The target is a C_GCAxxG_C_C family probable redox protein from Desulfoluna.

Target sequence: MEHLTTGTETIKGENMTTTTRVTVAMDLLQAGYSCSEALVLAYADDLQLDSSLALKLASGFAGGMGDRYGTCGVMTAACLVIGLVAGPDEISNPASRNRVRGLVAAFREGFAADHGALACGDLNGGFDPASQEGKVAIRAGGRVQRLVARAVQRLDALLDRP

Starting binder: QSLSHQIRVALYPLIYQIVRLGEKVDAAEAAGDKKSAKKYKERLAEVDAEFEELAEMLPKQLAKERKEAEQQ

All structures and binding effects here come from computation, not measurement.

Round 1. Once Gly22→Tyr + Glu23→Asp + Glu52→Gln is made in the binder, the predicted interaction is undermined, so the starting design remains the running best. Tyr22 and Asp23 hydrogen-bond to the target's Arg146 and Gln153, respectively, but position 52 trades salt bridges with target Arg143 and Arg146 for a hydrogen bond to Arg143. The binder's Tyr16 and Val19 also slip off target Val22. Lost charge pairing and packing may outweigh the gains.

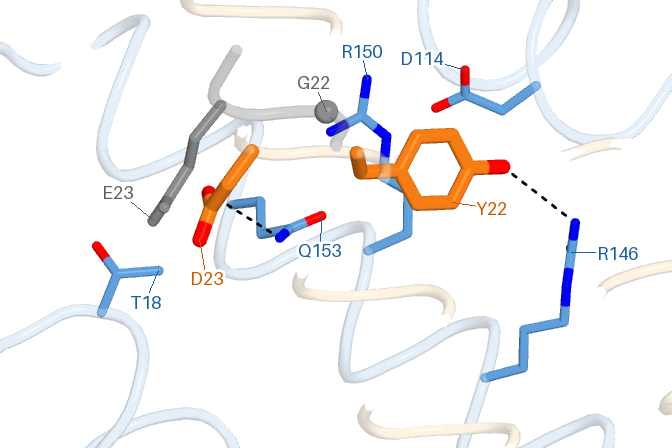
Gly22→Tyr + Glu23→Asp near target Arg146, Arg150 and Gln153, with old side chains gray, new ones orange and target residues blue. Each close-up shows one of several predicted models, with close polar atoms joined by dashes; some don't hold up in repeat predictions, and the text doesn't count them.

Round 2. Val19→Pro + Leu44→Met + Glu52→Phe, when placed in the running best, shifts predicted binding unfavorably. Pro19 keeps valine's contacts with target Val22, Ala149 and Gln153, but proline may strain the first helix. Phe52 lies against target Arg143 and Arg146 without pairing with their charges. Either change could be costly.

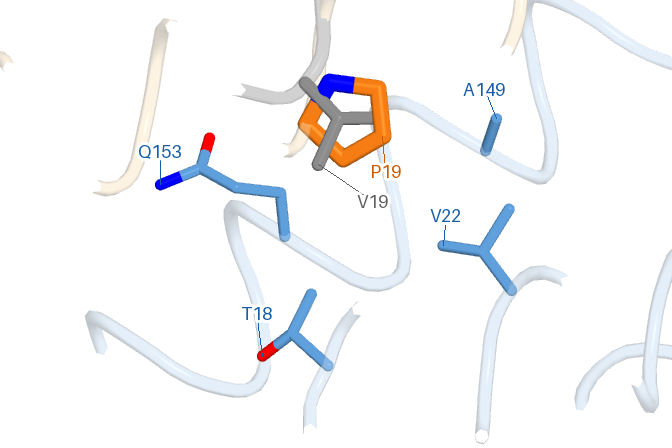
Val19→Pro beside target Val22, Ala149 and Gln153.

Round 3. When Leu11→Val + Gly22→Pro + Asp48→Thr is introduced, modelled binding is greatly weakened, and no reliable complex emerges. The binder's Leu11 and Gly22 only graze the target, whereas Asp48 forms a salt bridge with target Arg146. Removing that charge and putting proline inside a helix are both plausible causes.

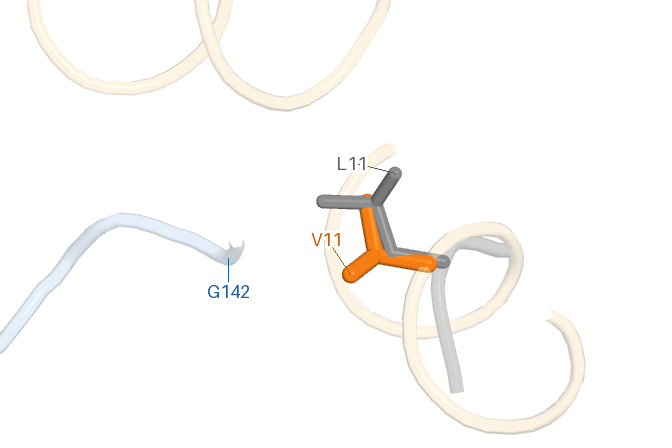
Leu11→Val near target Gly142, overlaid on the earlier design's pose.

Round 4. Once Arg8→Lys + Arg20→Ser + Leu44→Ile is made, the computed interaction is weakened. Lys8 keeps the positive charge but loses arginine's hydrogen bond to the backbone of target Ala140, perhaps through shorter reach. Binder positions 20 and 44 have only marginal contacts to begin with, though they may contribute.

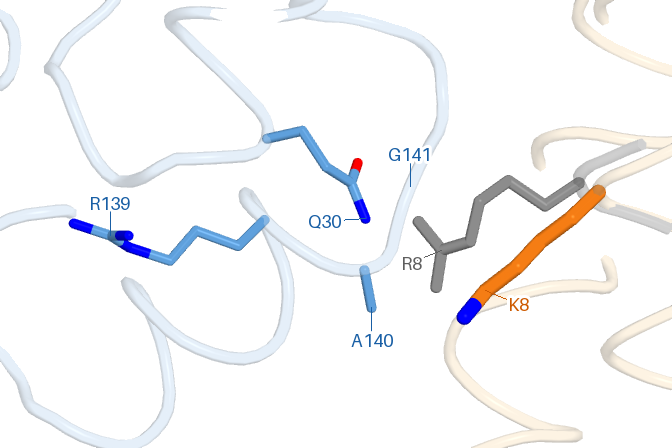
Arg8→Lys near target Arg139, Ala140 and Gly141.

Round 5. Glu23→Asp, placed alone in the running best, leaves predicted binding about where it was and is not carried forward. The shorter acid hydrogen-bonds to target Gln153 instead of resting against it, while binder Leu62 loses contact with target Ala140. This suggests that Asp23 alone does not explain round 1.

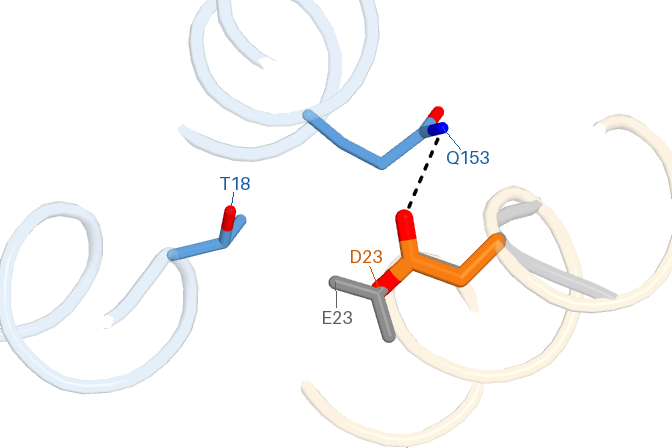
Glu23→Asp beside target Thr18 and Gln153.

Round 6. When Ile15→Leu is introduced, predicted binding falls sharply, leaving no trustworthy bound arrangement. Ile15, on the binder's first helix, nestles against target Met26, Gln145 and Arg146. Leucine is the same size and similarly hydrophobic but branches farther from the backbone, so this site appears to select for shape.

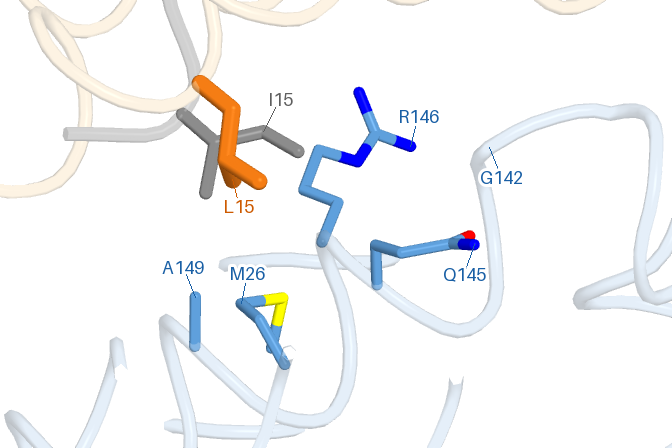
Ile15→Leu among target Met26, Gln145 and Arg146.

Round 7. Once Ile18→Val is made, the modelled interaction is essentially preserved, and the running best keeps Ile18. Valine, a carbon smaller, gives up packing against target Arg146 and only brushes target Arg150. That particular packing seems dispensable.

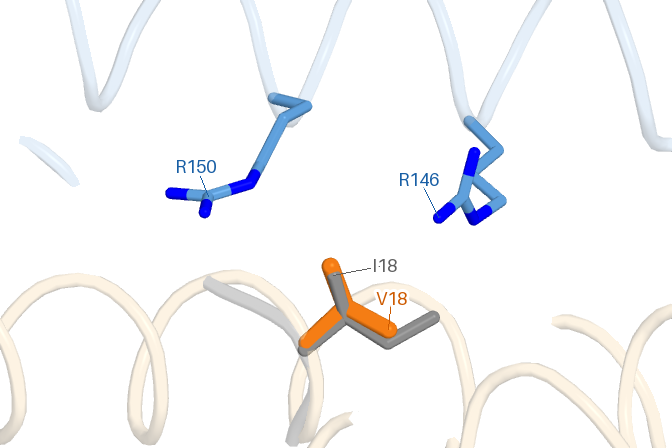
Ile18→Val near target Arg146 and Arg150.

Round 8. Phe51→Gln, when placed in the running best, shifts computed binding very unfavorably, with no dependable docking. From the second helix, Phe51 covers target Gly142, Arg143 and Arg146. A flat ring suits exposed backbone and arginine stems, a surface that flexible, polar glutamine probably covers poorly.

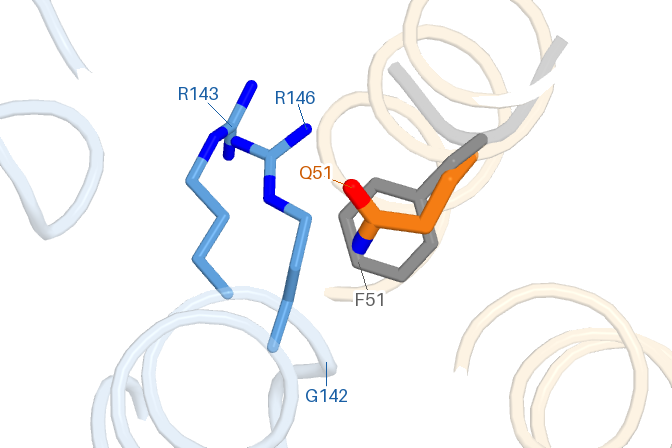
Phe51→Gln by target Gly142, Arg143 and Arg146, overlaid on the earlier pose.

Round 9. When Arg8→Ile is introduced, predicted binding is weakened. The isoleucine side chain cannot hydrogen-bond to the backbone of target Ala140 and finds no lasting contact in exchange. As with lysine, the loss suggests that arginine's long reach and hydrogen-bonding tip are useful here.

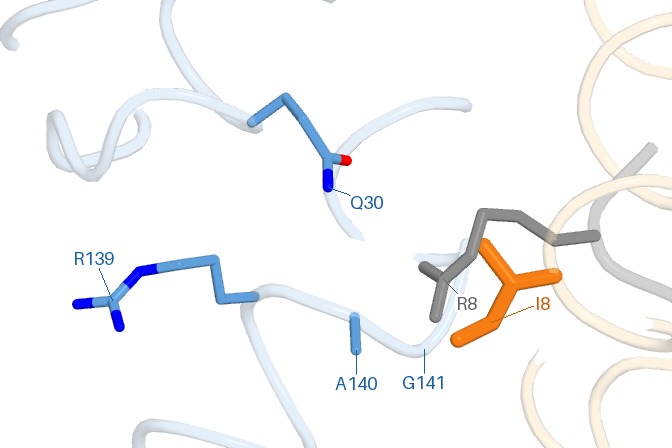
Arg8→Ile near target Arg139, Ala140 and Gly141.

Round 10. Once Ile15→Glu + Ile18→Asp + Val19→Asn is made, the modelled interaction is severely undermined and the binder's placement becomes uncertain. The original residues form a hydrophobic stripe against target residues including Val22, Met26, Arg146 and Ala149. Burying polar replacements there probably costs too much in lost hydration, even with an arginine nearby.

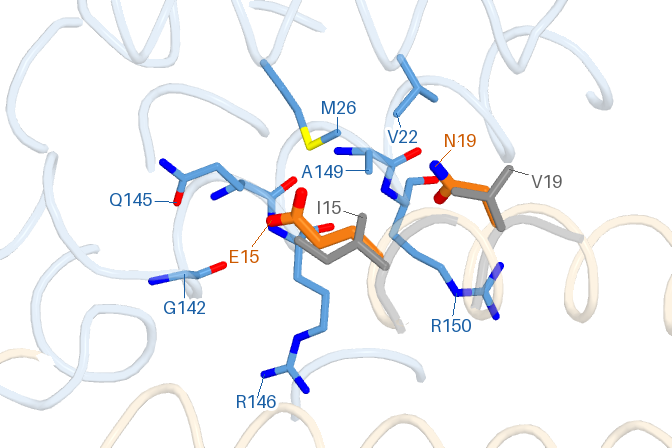
Ile15→Glu + Val19→Asn near target Val22, Met26 and Ala149, overlaid on the earlier pose.

Round 11. Gly22→Asn + Glu23→Ile + Asp48→Asn, placed in the running best, makes predicted binding far worse, with no credible complex to inspect. Asn48 resembles aspartate in shape but lacks the charge that pairs with target Arg146. That echoes round 3, although both rounds also replace binder Gly22, so the causes cannot be separated.

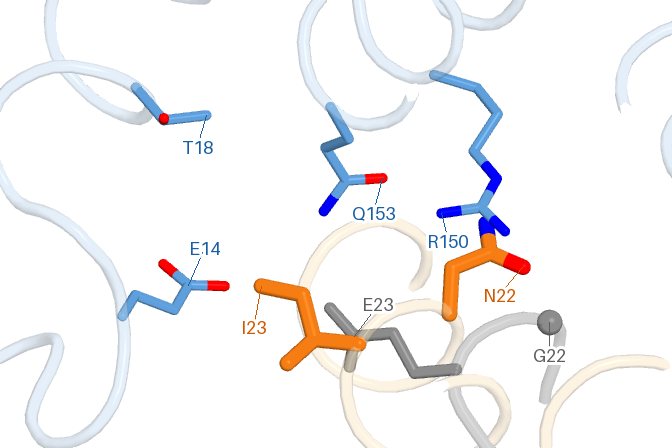
Gly22→Asn + Glu23→Ile near target Thr18, Arg150 and Gln153.

Round 12. When Leu11→Ile + Glu52→Pro + Glu56→Gly is introduced, computed binding is greatly weakened, and the new contacts cannot be assigned. Glu52's salt bridges to target Arg143 and Arg146 are no longer possible. Proline and glycine a turn apart may also destabilize the helix that presents the binder's Phe51.

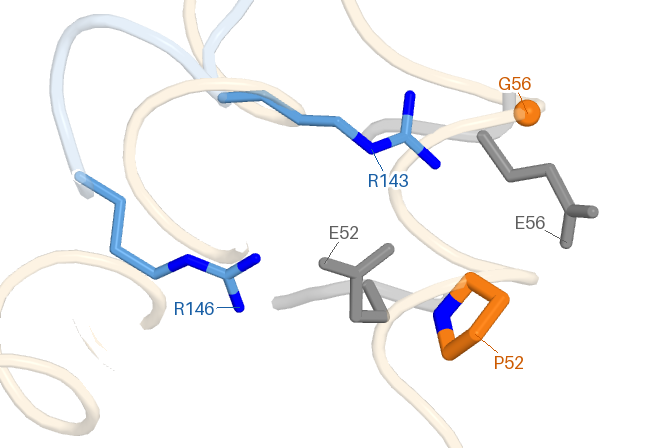
Glu52→Pro + Glu56→Gly near target Arg143 and Arg146, overlaid on the earlier pose.

Round 13. Once Ile15→Glu + Arg20→Leu + Glu52→Gln is made, the predicted interaction is badly undermined, with no clear binding mode. A charge replaces the isoleucine facing target Met26, while the acid facing target Arg143 is neutralized. Position 15's sensitivity makes it a likely contributor, though it is not isolated here.

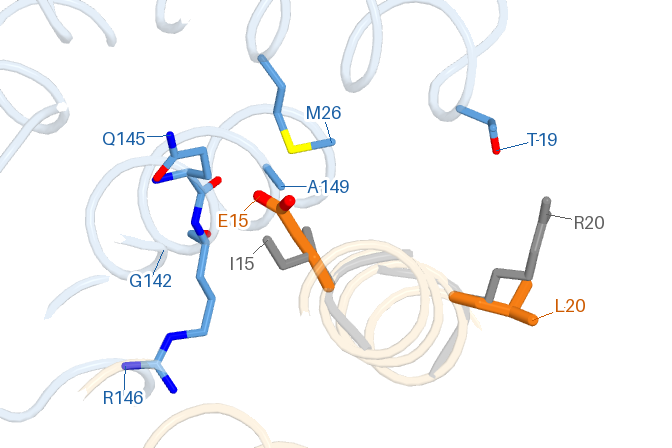
Ile15→Glu + Arg20→Leu near target Thr19, Met26 and Gln145, overlaid on the earlier pose.

Round 14. Arg8→Met + Phe51→Asp + Glu52→Trp, when placed in the running best, lowers modelled binding steeply and leaves the complex unresolved. Together they remove the hydrogen bond to target Ala140, the ring over target Gly142 and Glu52's salt bridges. Swapping the order of aromatic and acid beside the target's arginines apparently does not compensate.

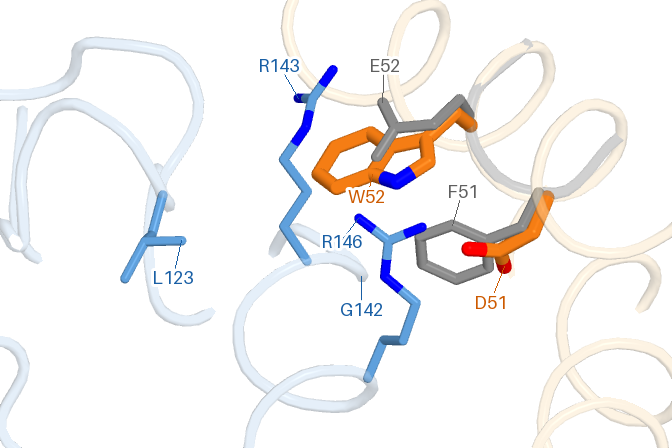
Phe51→Asp + Glu52→Trp by target Gly142, Arg143 and Arg146, overlaid on the earlier pose.

Round 15. When Arg20→His + Phe51→Ser + Glu56→Met is introduced, predicted binding is much weaker, and the binder cannot be reliably positioned. Its Arg20 and Glu56 only skim target Thr19 and Arg143, respectively. Given round 8, replacing the Phe51 ring with a small polar group is the likeliest cause.

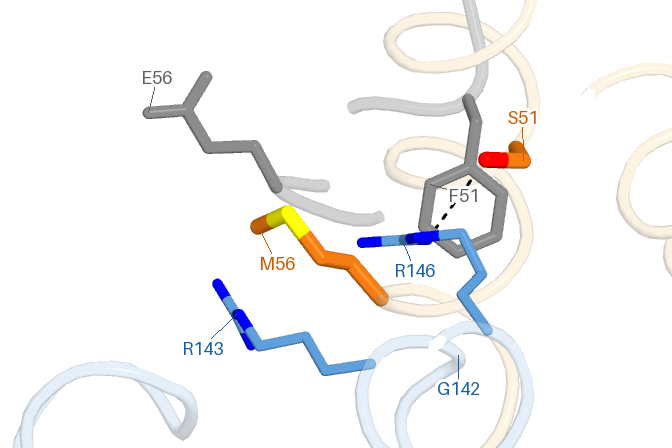
Phe51→Ser + Glu56→Met beside target Gly142, Arg143 and Arg146.

Round 16. Once Tyr16→His is made, the computed interaction is undermined. Tyrosine sits against target Thr19 and Val22 and hydrogen-bonds to target Thr23, whereas histidine makes only glancing contact. The smaller, more polar ring probably underfills this patch of target helix.

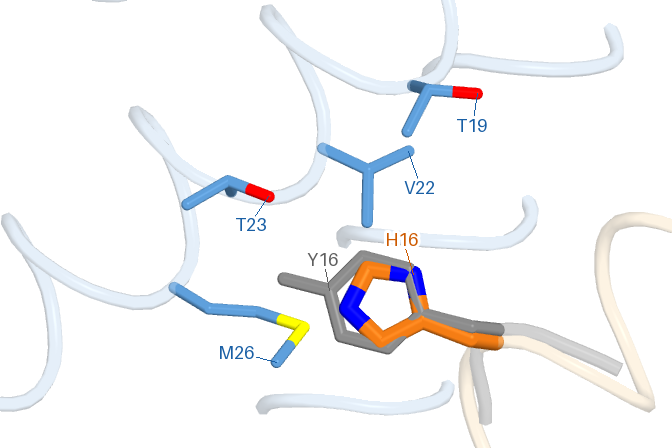
Tyr16→His facing target Thr19, Val22, Thr23 and Met26.

Round 17. Tyr16→Arg + Ile18→Val + Arg66→Gln, placed in the running best, shifts predicted binding strongly downward, with no convincing bound structure. Val18 is tolerated alone, and binder Arg66 scarcely reaches target Val136. Suspicion therefore falls on exchanging the ring at position 16 for a flexible, charged chain.

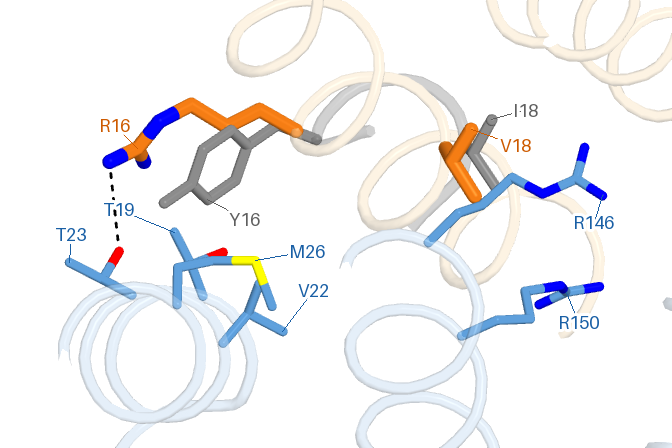
Tyr16→Arg + Ile18→Val near target Thr19, Val22, Thr23 and Arg146.

Round 18. When Glu23→Gln is introduced, predicted binding is improved, and this variant becomes the running best. Glutamate rests against target Gln153, while glutamine only lightly touches it and target Thr18. However, the backbone of binder Gly22 gains a hydrogen bond to target Gln153. Dropping the charge, which Asp23 retained, may let this region settle better.

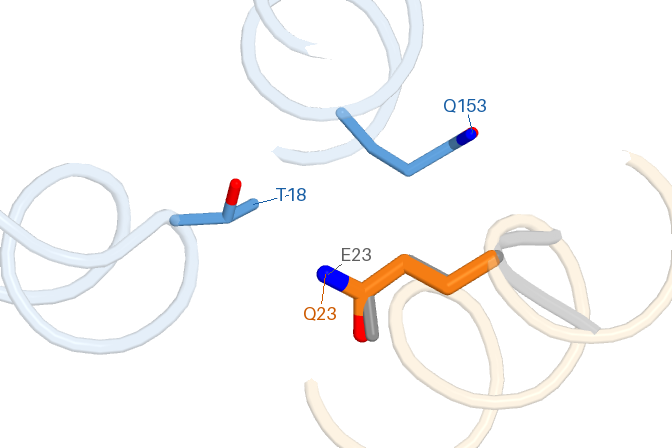
Glu23→Gln beside target Thr18 and Gln153.

Round 19. Once Leu11→Gln + Tyr16→Phe + Asp26→Ser is added, the modelled interaction is strengthened, and all three substitutions are kept. Where leucine hardly reached target Gly142, Gln11 hydrogen-bonds to the backbone of target Gly141. Phe16 loses the hydrogen bond to target Thr23 and the contact with target Met26, yet still covers target Thr19, Val22 and Thr23. Ser26 preserves the hydrogen bond to target Gln153. Elsewhere, binder Pro59 gains packing with target Gly141, while binder Ile15 loses it with target Arg146. The new backbone bond may help, but no substitution can be credited alone.

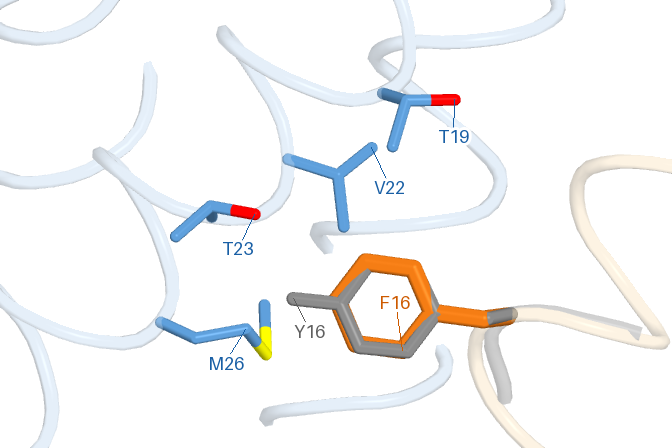
Tyr16→Phe facing target Thr19, Val22, Thr23 and Met26.

The best design overall by prediction carries Leu11→Gln + Tyr16→Phe + Glu23→Gln + Asp26→Ser: QSLSHQIRVAQYPLIFQIVRLGQKVSAAEAAGDKKSAKKYKERLAEVDAEFEELAEMLPKQLAKERKEAEQQ

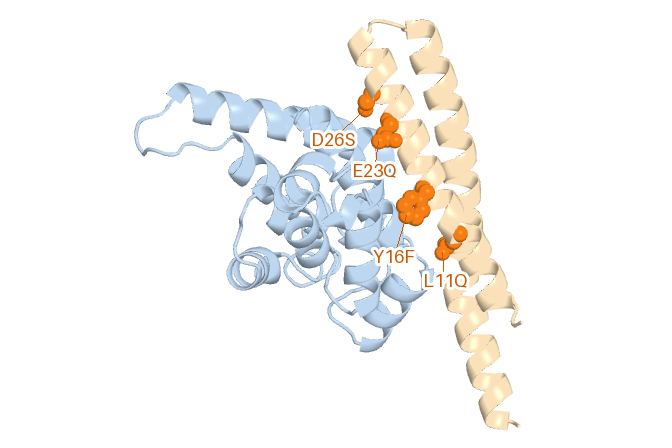
The whole final complex, with the target pale blue, the binder pale orange and side chains that differ from the start as orange spheres.

Against this target, the predictions favor a closely fitted hydrophobic center. The clearest preferences in the binder are isoleucine at 15, against target Met26 and Gln145, and phenylalanine at 51, over target Gly142 and Arg146. Position 16 suits phenylalanine or tyrosine, and Val19 extends the nonpolar stripe, while position 18 tolerates valine. Acids at 48 and 52 complement target Arg146 and Arg143, although that evidence comes only from combined substitutions.

Around the rim, the predictions favor neutral polar binder residues: glutamine at 23 and, less certainly, glutamine at 11 and serine at 26, which hydrogen-bond to target Gly141 and Gln153. Arg8 is worth retaining, though its bond to target Ala140 is not among the final contacts. Avoid proline within the contacting stretches of helix, charges in the hydrophobic stripe, and small or polar replacements for the rings. At position 15, even leucine is predicted to be very costly.